Researcher: The site on this target, an NAD-binding protein, is mostly helical and mixes leucines and alanines with glutamines and charged residues. How does an antibody Fv cover the nonpolar patches while leaving the polar groups a partner or access to water?

The target sequence is: MVHMGDLGSGLIAKLARNVVQYGSWLAAFEGQRIAEAAGIELSKLAAVIRASDAKIGGASTLMFRPTVAPMGPDDHEGLVGAMRAAAELAQKDLATALQTAAQLGLELPGALVTQKYCDSIFGVGEVL

The starting design is: VH: EVQLQQSGAELVKAGASVKLSCPASGLTDTFNILHWVKQRPEQGLEWIGRIILKTGDTKFDPKFQGKATITADTSSNTAYLQLSSLTSEDTAVYYCARLILNDENYWGQGTTLTVSS VL: DIQMTQSSSSFSVSLGDRVTITCKATEDIYNVLAWYQQKPGSAPRLLISGGKYLQTGVPSRFSGSGSGKDYTLSITSLQTEDVATYYCQQASPRGFTFGGGTKLEIK

Folding the sequences together gives this model.
């Protein structure tokens, strides 16, 4: 258990964790909607996701910076370049997924928000 | 290779109905969606609607609800567009298209419909 | 219903020009946007998907950009075979809307 200072800090950390957890479950739900509508067995999707999580980690994979503020000139250029490339790839993949969902008649509100804020998520966008 | 081989040109009187066909060949997967697109002479493209071949599920642009009906025959991978109560505004080329994913975007040659008085 | 507006219906252009065609949506479309080229007597051809991803076989002089509601197709160094009409298209669960088209004409 990480020490959080006063009582208010412990409660805030728990609320922050809950946002990550339930947000991740929305993403899983939307992924399953696509797979099911396309006739893909949900157990196969789950196996792919579990294998990926075991190798790479889940939502905490991008939680390695000391701040969520956008990177600037004082940040290592190699890291900035890698995050810009990752944001670009994510945006491309989400645009394709959203086009597929549109054809299936599926509303994916989590994917829409993620696509819109890809740069901010990877630390290469504007402050929200 | 995916090919959308649309039915031939139609000349039809105002007030009648017409049914255009779009048999698809070369489909390698079981999930297919076909779209219908209208283009009046020297005008832009108008999306009419689409059908999911596997389920028969349809969606339409509101402008074409009541005018257009889209159906499919899954055994032959054929989509159909039926237009009712034809008027001169329905004179157009009608395209059948597969509008999904990068290199999987395919268009039929178009079917010319002429509505005579 | 998402409407797509292409601000110009036609451009008079010269070979070698840099040409920019714009497309504006009535609401955010999240880069779920395609650009098509259509020549007289032919069906449209997909050039760009996802707002900026060039399709196989499309010359590199074509590029797409934009986000939110505002999107741009650019042609650097216009060639004879680029004379055509260009359409943007958005996709959403409620439908697929085309812009009105932009025709390139040689001066």
């Amino acid at each position: 258990m990480v020490h959080m200072g006063d009582l208010g800090s412990g409660l805030i950390a728990k609320l922050a964790r809950n946002v990550v957890q339930y947000g991740s479950w929305l993403a899983a739900f939307e992924g399953q909607r696509i797979a099911e509508a396309a006739g893909i067995e949900l157990s196969k999707l789950a196996a792919v996701i579990r294998a990926s999580d075991a190798k790479i980690g889940g939502a905490s994979t991008l939680m390695f910076r000391p701040t969520v503020a956008p990177m600037g000139p004082d940040d290592h250029e190699g890291l900035v370049g890698a995050m810009r490339a990752a944001a670009e790839l994510a945006q491309k993949d989400l645009a394709t997924a959203l086009q597929t969902a549109a054809q299936l008649g599926l509303e994916l509100p989590g994917a829409l928000v993620t696509q819109k804020y890809c740069d901010s998520i990877f630390g290469v966008g504007e402050v929200l | 290779e995916v090919q959308l081989q649309q039915s031939g040109a139609e000349l039809v009187k105002a007030g009648a109905s017409v049914k255009l066909s779009c048999p698809a060949s070369g489909l390698t997967d079981t999930f297919n969606i076909l779209h219908w697109v209208k283009q009046r002479p020297e005008q832009g493209l108008e999306w009419i609607g689409r059908i999911i071949l596997k389920t028969g599920d349809t969606k339409f642009d509101p402008k074409f609800q009541g005018k257009a009906t889209i159906t499919a025959d899954t055994s032959s991978n054929t989509a159909y567009l039926q237009l009712s109560s034809l008027t001169s505004e329905d004179t157009a080329v009608y395209y059948c298209a597969r509008l999904i994913l990068n290199d999987e975007n395919y268009w039929g040659q178009g079917t010319t419909l002429t509505v005579s008085s | 219903d998402i409407q797509m507006t292409q601000s110009s219906s036609s451009f008079s252009v010269s070979l070698g020009d840099r040409v920019t065609i714009t497309c504006k949506a009535t609401e955010d479309i999240y880069n779920v946007l395609a650009w098509y080229q259509q020549k007289p007597g032919s069906a449209p051809r997909l050039l760009i998907s996802g707002g900026k991803y060039l399709q196989t076989g499309v010359p590199s002089r074509f590029s797409g950009s934009g986000s939110g509601k505002d999107y741009t197709l650019s042609i650097t160094s216009l060639q004879t075979e680029d004379v055509a009409t260009y359409y943007c298209q958005q996709a959403s669960p409620r439908g697929f809307t085309f812009g009105g088209g932009t025709k390139l004409e040689i001066k």

Modeller: The structures and outcomes discussed here are computed predictions, plausible but never measured. Numbering runs sequentially along each chain, without an antibody scheme.

At the start, VH gathers around target Gln103. VH Ile33 and Ile100 lie against it, VH Arg50 hydrogen-bonds to its backbone, and the backbone of VH Leu99 bonds to it too. VL Tyr30 covers target Leu112 and Lys116, VL Tyr53 meets target Lys92, and VL Lys52 forms a salt bridge with target Glu88.

Researcher: How is recognition affected by swapping VL tyrosine 30 to methionine and VL serine 92 to asparagine?

Modeller: Predicted recognition suffers badly, so the starting design stays. Besides its side-chain packing, VL Tyr30 has a backbone hydrogen bond to target Gln115, while VL Ser92 only grazes target Ala102. The candidate cannot be placed reliably on the target, so its contacts are unknown. Losing the ring may matter, but the two swaps cannot be separated.

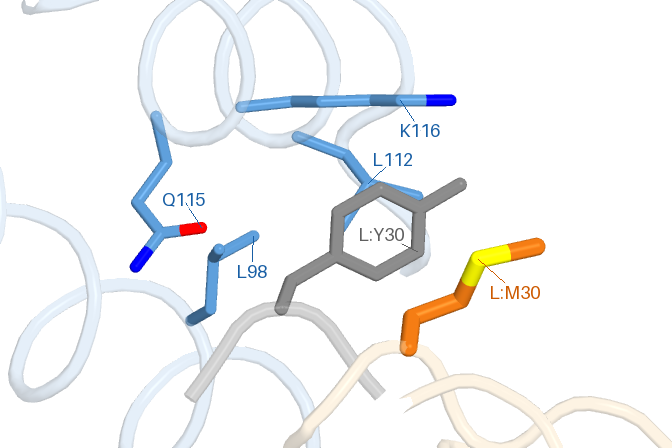
VL tyrosine 30 to methionine, with the old side chain gray, the new one orange, and target Leu98, Leu112, Gln115 and Lys116 blue. These views use one predicted model apiece and draw its polar contacts as dashes; a bond that most other predictions lack is treated as absent in the text.

Researcher: Rate VL tyrosine 53 to phenylalanine: helps, hurts, or neutral?

Modeller: It is predicted to help, and this becomes the best design so far. Removing the hydroxyl gives up a hydrogen bond to the backbone of target Lys92, but the ring still lies against that residue and now meets target Gln91. VH Leu101 also gains contact with target Gln99. Perhaps the hydroxyl's bond does not repay the cost of shedding water, and the plain ring settles better.

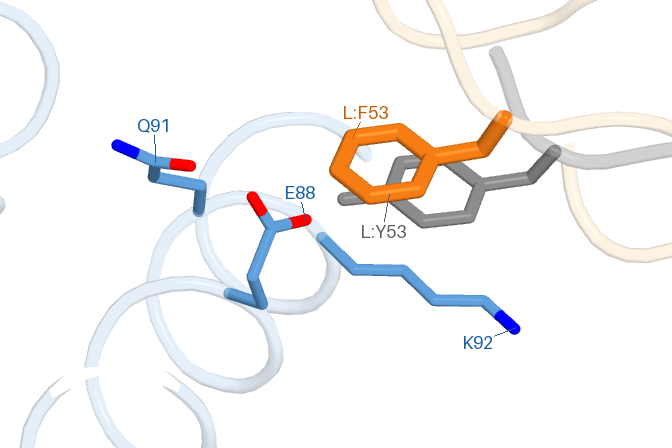
VL tyrosine 53 to phenylalanine, beside target Glu88, Gln91 and Lys92.

Researcher: Would VH asparagine 102 to aspartate hurt how the binder sticks?

Modeller: No real effect is expected, and the swap is not kept. The asparagine rests against target Thr96, whereas the similarly sized but negatively charged aspartate finds no lasting partner. That contact seems to contribute little.

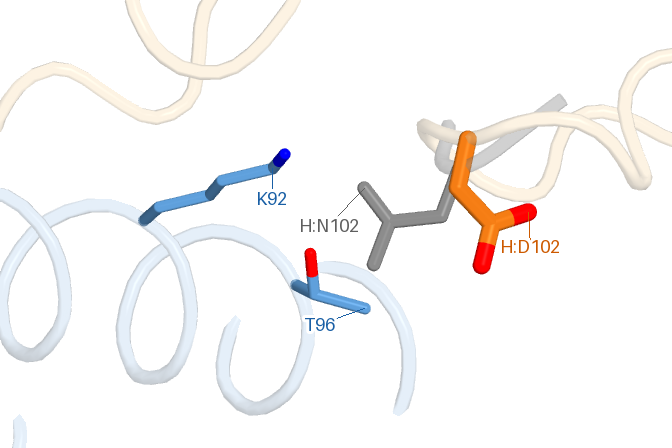
VH asparagine 102 to aspartate, with target Lys92 and Thr96.

Researcher: Against the best design so far, does VL glycine 50 to valine bind more tightly or more loosely?

Modeller: Far more loosely, by prediction, so glycine stays. It just brushes target Ala95, and the valine candidate has no dependable modelled arrangement. Glycine has no side chain, so I infer that a branched one crowds the close approach to the helix or strains the loop.

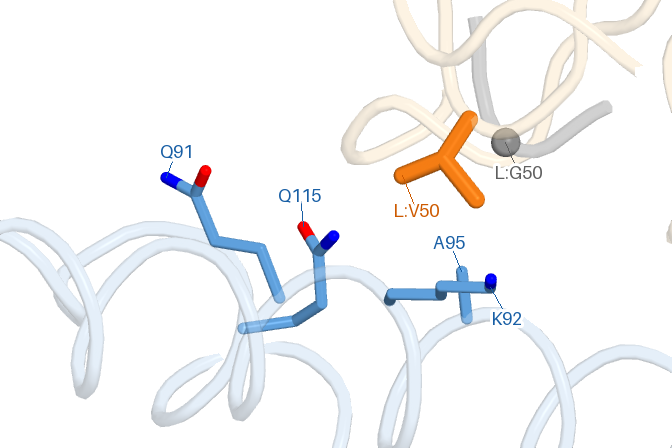
VL glycine 50 to valine, with target Gln91, Lys92, Ala95 and Gln115.

Researcher: What happens to recognition with VH isoleucine 33 to aspartate, VH leucine 99 to isoleucine and VH leucine 101 to isoleucine together?

Modeller: It is predicted to suffer greatly, and none of them carries forward. Beforehand, VH Ile33 touches target Gln103, the VH Leu99 backbone bonds to target Gln99 and Gln103, and VH Leu101 touches target Gln99. Afterwards the complex is too uncertain to read. Burying a charge could be costly, and branching nearer the backbone could distort CDR-H3, but no single swap can be blamed.

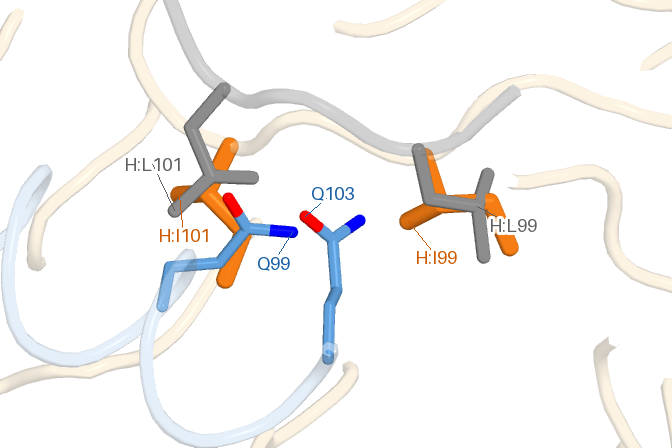
VH leucine 99 to isoleucine and VH leucine 101 to isoleucine, with target Gln99 and Gln103.

Researcher: How would you rate VH leucine 101 to tyrosine?

Modeller: It helps predicted binding and is kept. Where leucine meets only target Gln99, tyrosine spreads across target Ala95, Thr96 and Gln99. Its broad, flat ring probably suits this patch because it can span neighbouring turns of the helix.

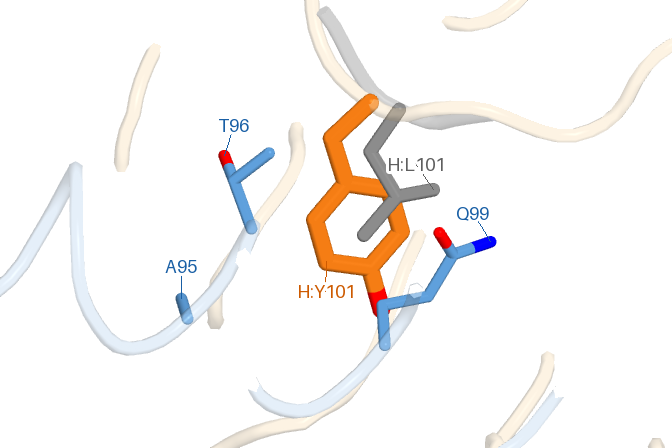
VH leucine 101 to tyrosine, with target Ala95, Thr96 and Gln99.

Researcher: Would it hurt to combine VH glycine 56 to arginine, VL glycine 51 to alanine and VL lysine 52 to arginine?

Modeller: No, it is actually expected to help, and all three join the best design so far. Neither VH position 56 nor VL position 51 holds a target contact before or after. VL Arg52 keeps the salt bridge to target Glu88 but lacks the lysine's hydrogen bond to target Gln91. Arginine pairs well with carboxylates, yet these contacts neither explain the gain nor show which swap supplies it.

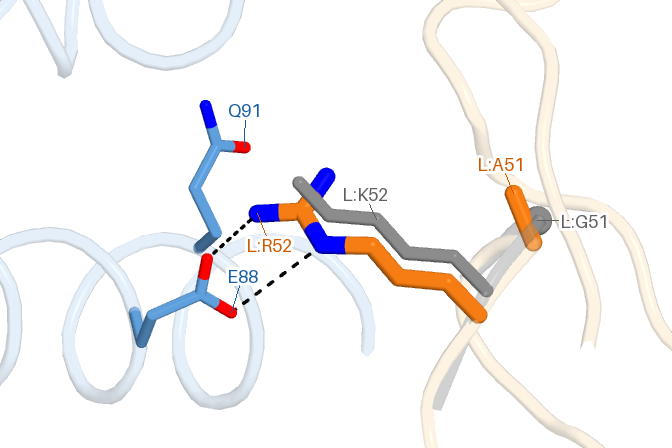
VL lysine 52 to arginine and VL glycine 51 to alanine, with target Glu88 and Gln91.

Researcher: Is the candidate with VH isoleucine 52 to valine a tighter or a looser binder?

Modeller: Looser, as modelled, so isoleucine remains. It lightly touches target Gln103 and Leu104, while valine, one carbon smaller, holds no contact. VH Ile33 picks up target Leu104, apparently without making up for the shorter reach.

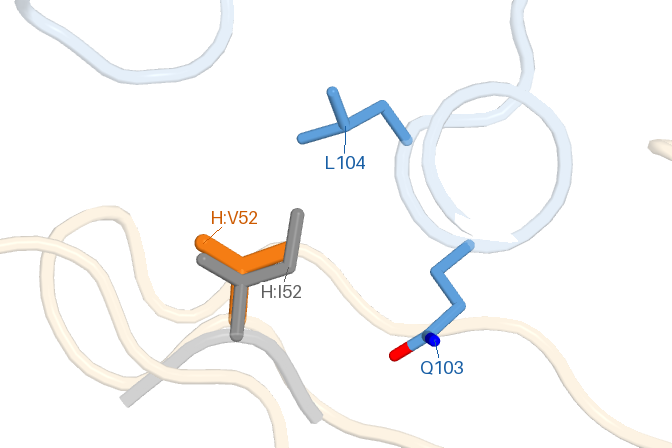
VH isoleucine 52 to valine, with target Gln103 and Leu104.

Researcher: Help me understand what VH isoleucine 100 to leucine, with VH asparagine 102 to serine, does to recognition.

Modeller: Predicted recognition improves, and both swaps are carried forward. The leucine skims target Gln99 and Gln103 just as the isoleucine does, and neither residue at VH position 102 now engages the target. The contacts leave this unexplained, though the pair might favor a useful CDR-H3 shape.

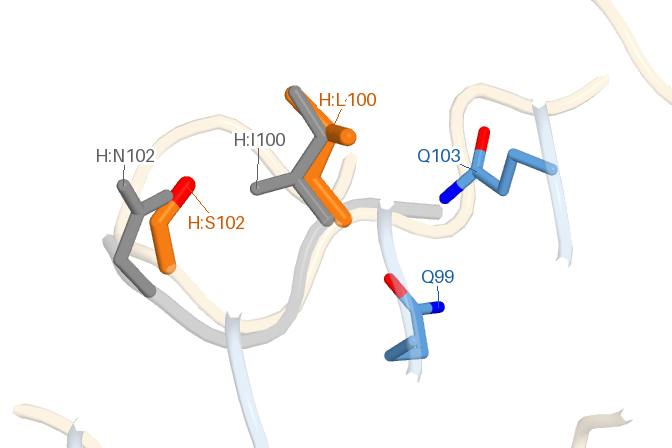
VH isoleucine 100 to leucine and VH asparagine 102 to serine, with target Gln99 and Gln103.

Researcher: Is VL phenylalanine 53 to tryptophan helpful, harmful or neutral?

Modeller: Harmful, in the prediction, so phenylalanine stays. Tryptophan still touches target Lys92 but trades target Gln91 for Glu88. Meanwhile VL Arg52 loses its salt bridge to that glutamate, and VL Asn31 loses contact with target Gln115. The larger ring seems to intrude on its neighbour's partner.

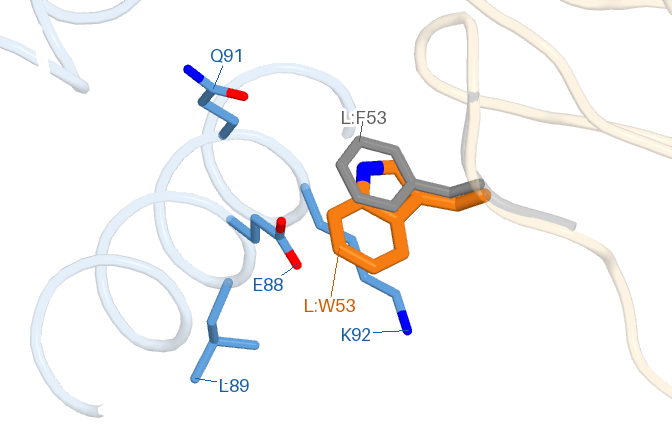
VL phenylalanine 53 to tryptophan, with target Glu88, Leu89, Gln91 and Lys92.

Researcher: Would VL asparagine 31 to glycine hurt the binder's hold?

Modeller: Yes, it is predicted to hurt, and it is dropped. Asparagine lies against target Gln115, and glycine leaves nothing in its place. VL Arg52 gains a hydrogen bond to target Gln91, but the lost packing, and possibly a floppier loop, appear to outweigh it.

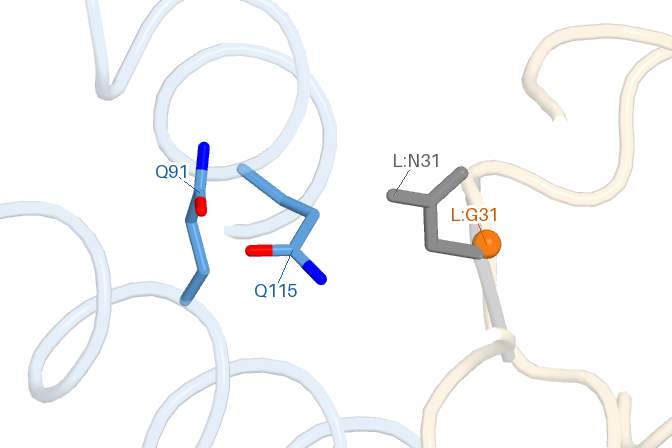
VL asparagine 31 to glycine, with target Gln91 and Gln115.

Researcher: Relative to the best design so far, is binding tighter or looser with VL tyrosine 30 to arginine?

Modeller: Computed binding is looser, so tyrosine is retained. Its ring covers target Leu112 and Gln115. Arginine still lies on the leucine but meets the glutamine through a backbone hydrogen bond. VL Asn31 loses target Gln115 and VL Phe96 loses target Ala102, although VH Lys54 gains a bond to the backbone of target Gly39. A flexible, charged chain probably supports this patch less well than a ring.

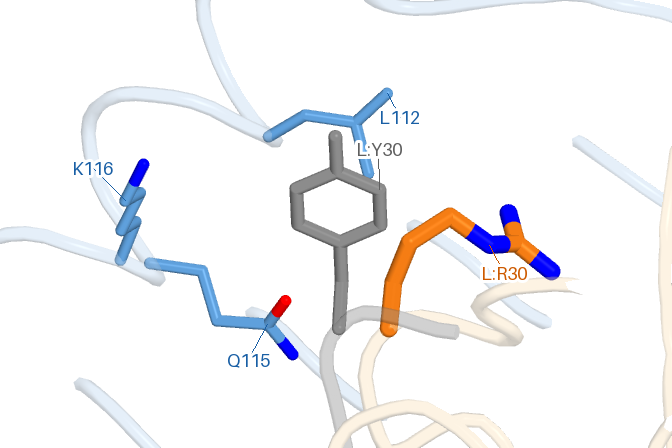
VL tyrosine 30 to arginine, with target Leu112, Gln115 and Lys116.

Researcher: How does recognition respond to VL glycine 50 to serine?

Modeller: It suffers in the prediction, and glycine stays. Serine replaces a faint touch on target Ala95 with a hydrogen bond to target Thr96. The VL Tyr30 backbone gains a bond to target Gln115, VL Asn31 gains one to target Gln91, and VL Val32 reaches target Ala95. However, VH Tyr101 comes off target Ala95, VL Phe53 off target Gln91, and VL Pro93 off target Gly105. Taken with valine, this suggests that even a small side chain here disturbs the surrounding packing.

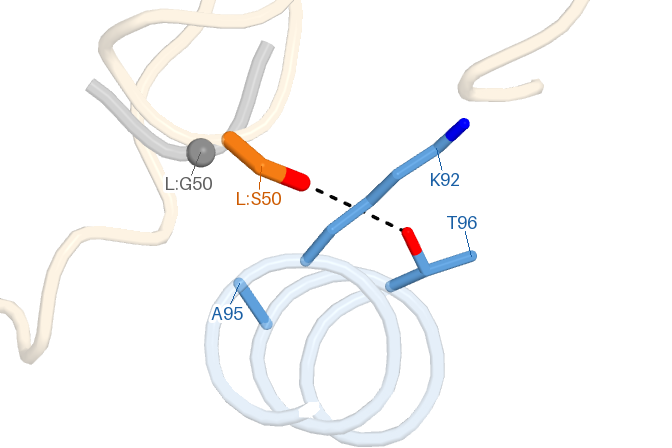
VL glycine 50 to serine, with target Lys92, Ala95 and Thr96.

Researcher: What is your rating for VL tyrosine 30 to asparagine?

Modeller: It hurts predicted binding severely and is not kept. Asparagine touches target Leu112 but, unlike tyrosine, misses target Gln115. VL Asn31 also loses that glutamine, and VH Ile52 loses target Leu104. A short polar side chain likely covers too little surface, with effects reaching across the interface.

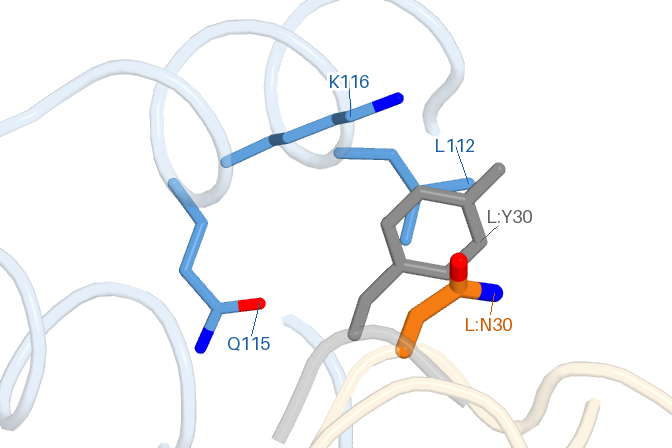
VL tyrosine 30 to asparagine, with target Leu112, Gln115 and Lys116.

Researcher: Which design comes out best overall?

Modeller: The one combining VH Arg56, Leu100, Tyr101 and Ser102 with VL Ala51, Arg52 and Phe53. It is predicted to bind far better than the start, with a confidently modelled interface.

Its sequence is: VH: EVQLQQSGAELVKAGASVKLSCPASGLTDTFNILHWVKQRPEQGLEWIGRIILKTRDTKFDPKFQGKATITADTSSNTAYLQLSSLTSEDTAVYYCARLLYSDENYWGQGTTLTVSS VL: DIQMTQSSSSFSVSLGDRVTITCKATEDIYNVLAWYQQKPGSAPRLLISGARFLQTGVPSRFSGSGSGKDYTLSITSLQTEDVATYYCQQASPRGFTFGGGTKLEIK

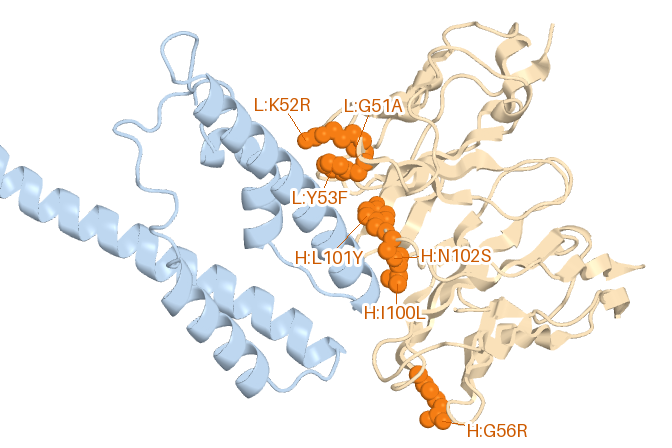
The whole final complex, with the target pale blue, the binder pale orange, and side chains that differ from the start as orange spheres.

Researcher: What does this target want from a binder?

Modeller: The predictions favor enclosing target Gln103 with nonpolar side chains, VH Ile33 and VL Phe96, and with hydrogen bonds from VH His35, VH Arg50 and the VH Leu99 backbone. Further nonpolar packing puts VH Phe31 on target Ala38, VH Ile52 on target Leu104, VL Val32 on target Leu98 and Gln99, and VL Pro93 on target Ala102 and the adjoining loop, though most of these are never varied.

They also favor well-sized rings: tyrosine at VH position 101, tyrosine at VL position 30 with VL Asn31 beside it, and phenylalanine at VL position 53. A positive side chain at VL position 52 complements target Glu88.

They disfavor adding a side chain at VL Gly50, shortening VH Ile52 or VL Asn31, removing the VL Tyr30 ring, or enlarging VL Phe53 to tryptophan. On this surface, extra hydrogen bonds are not expected to make up for lost packing.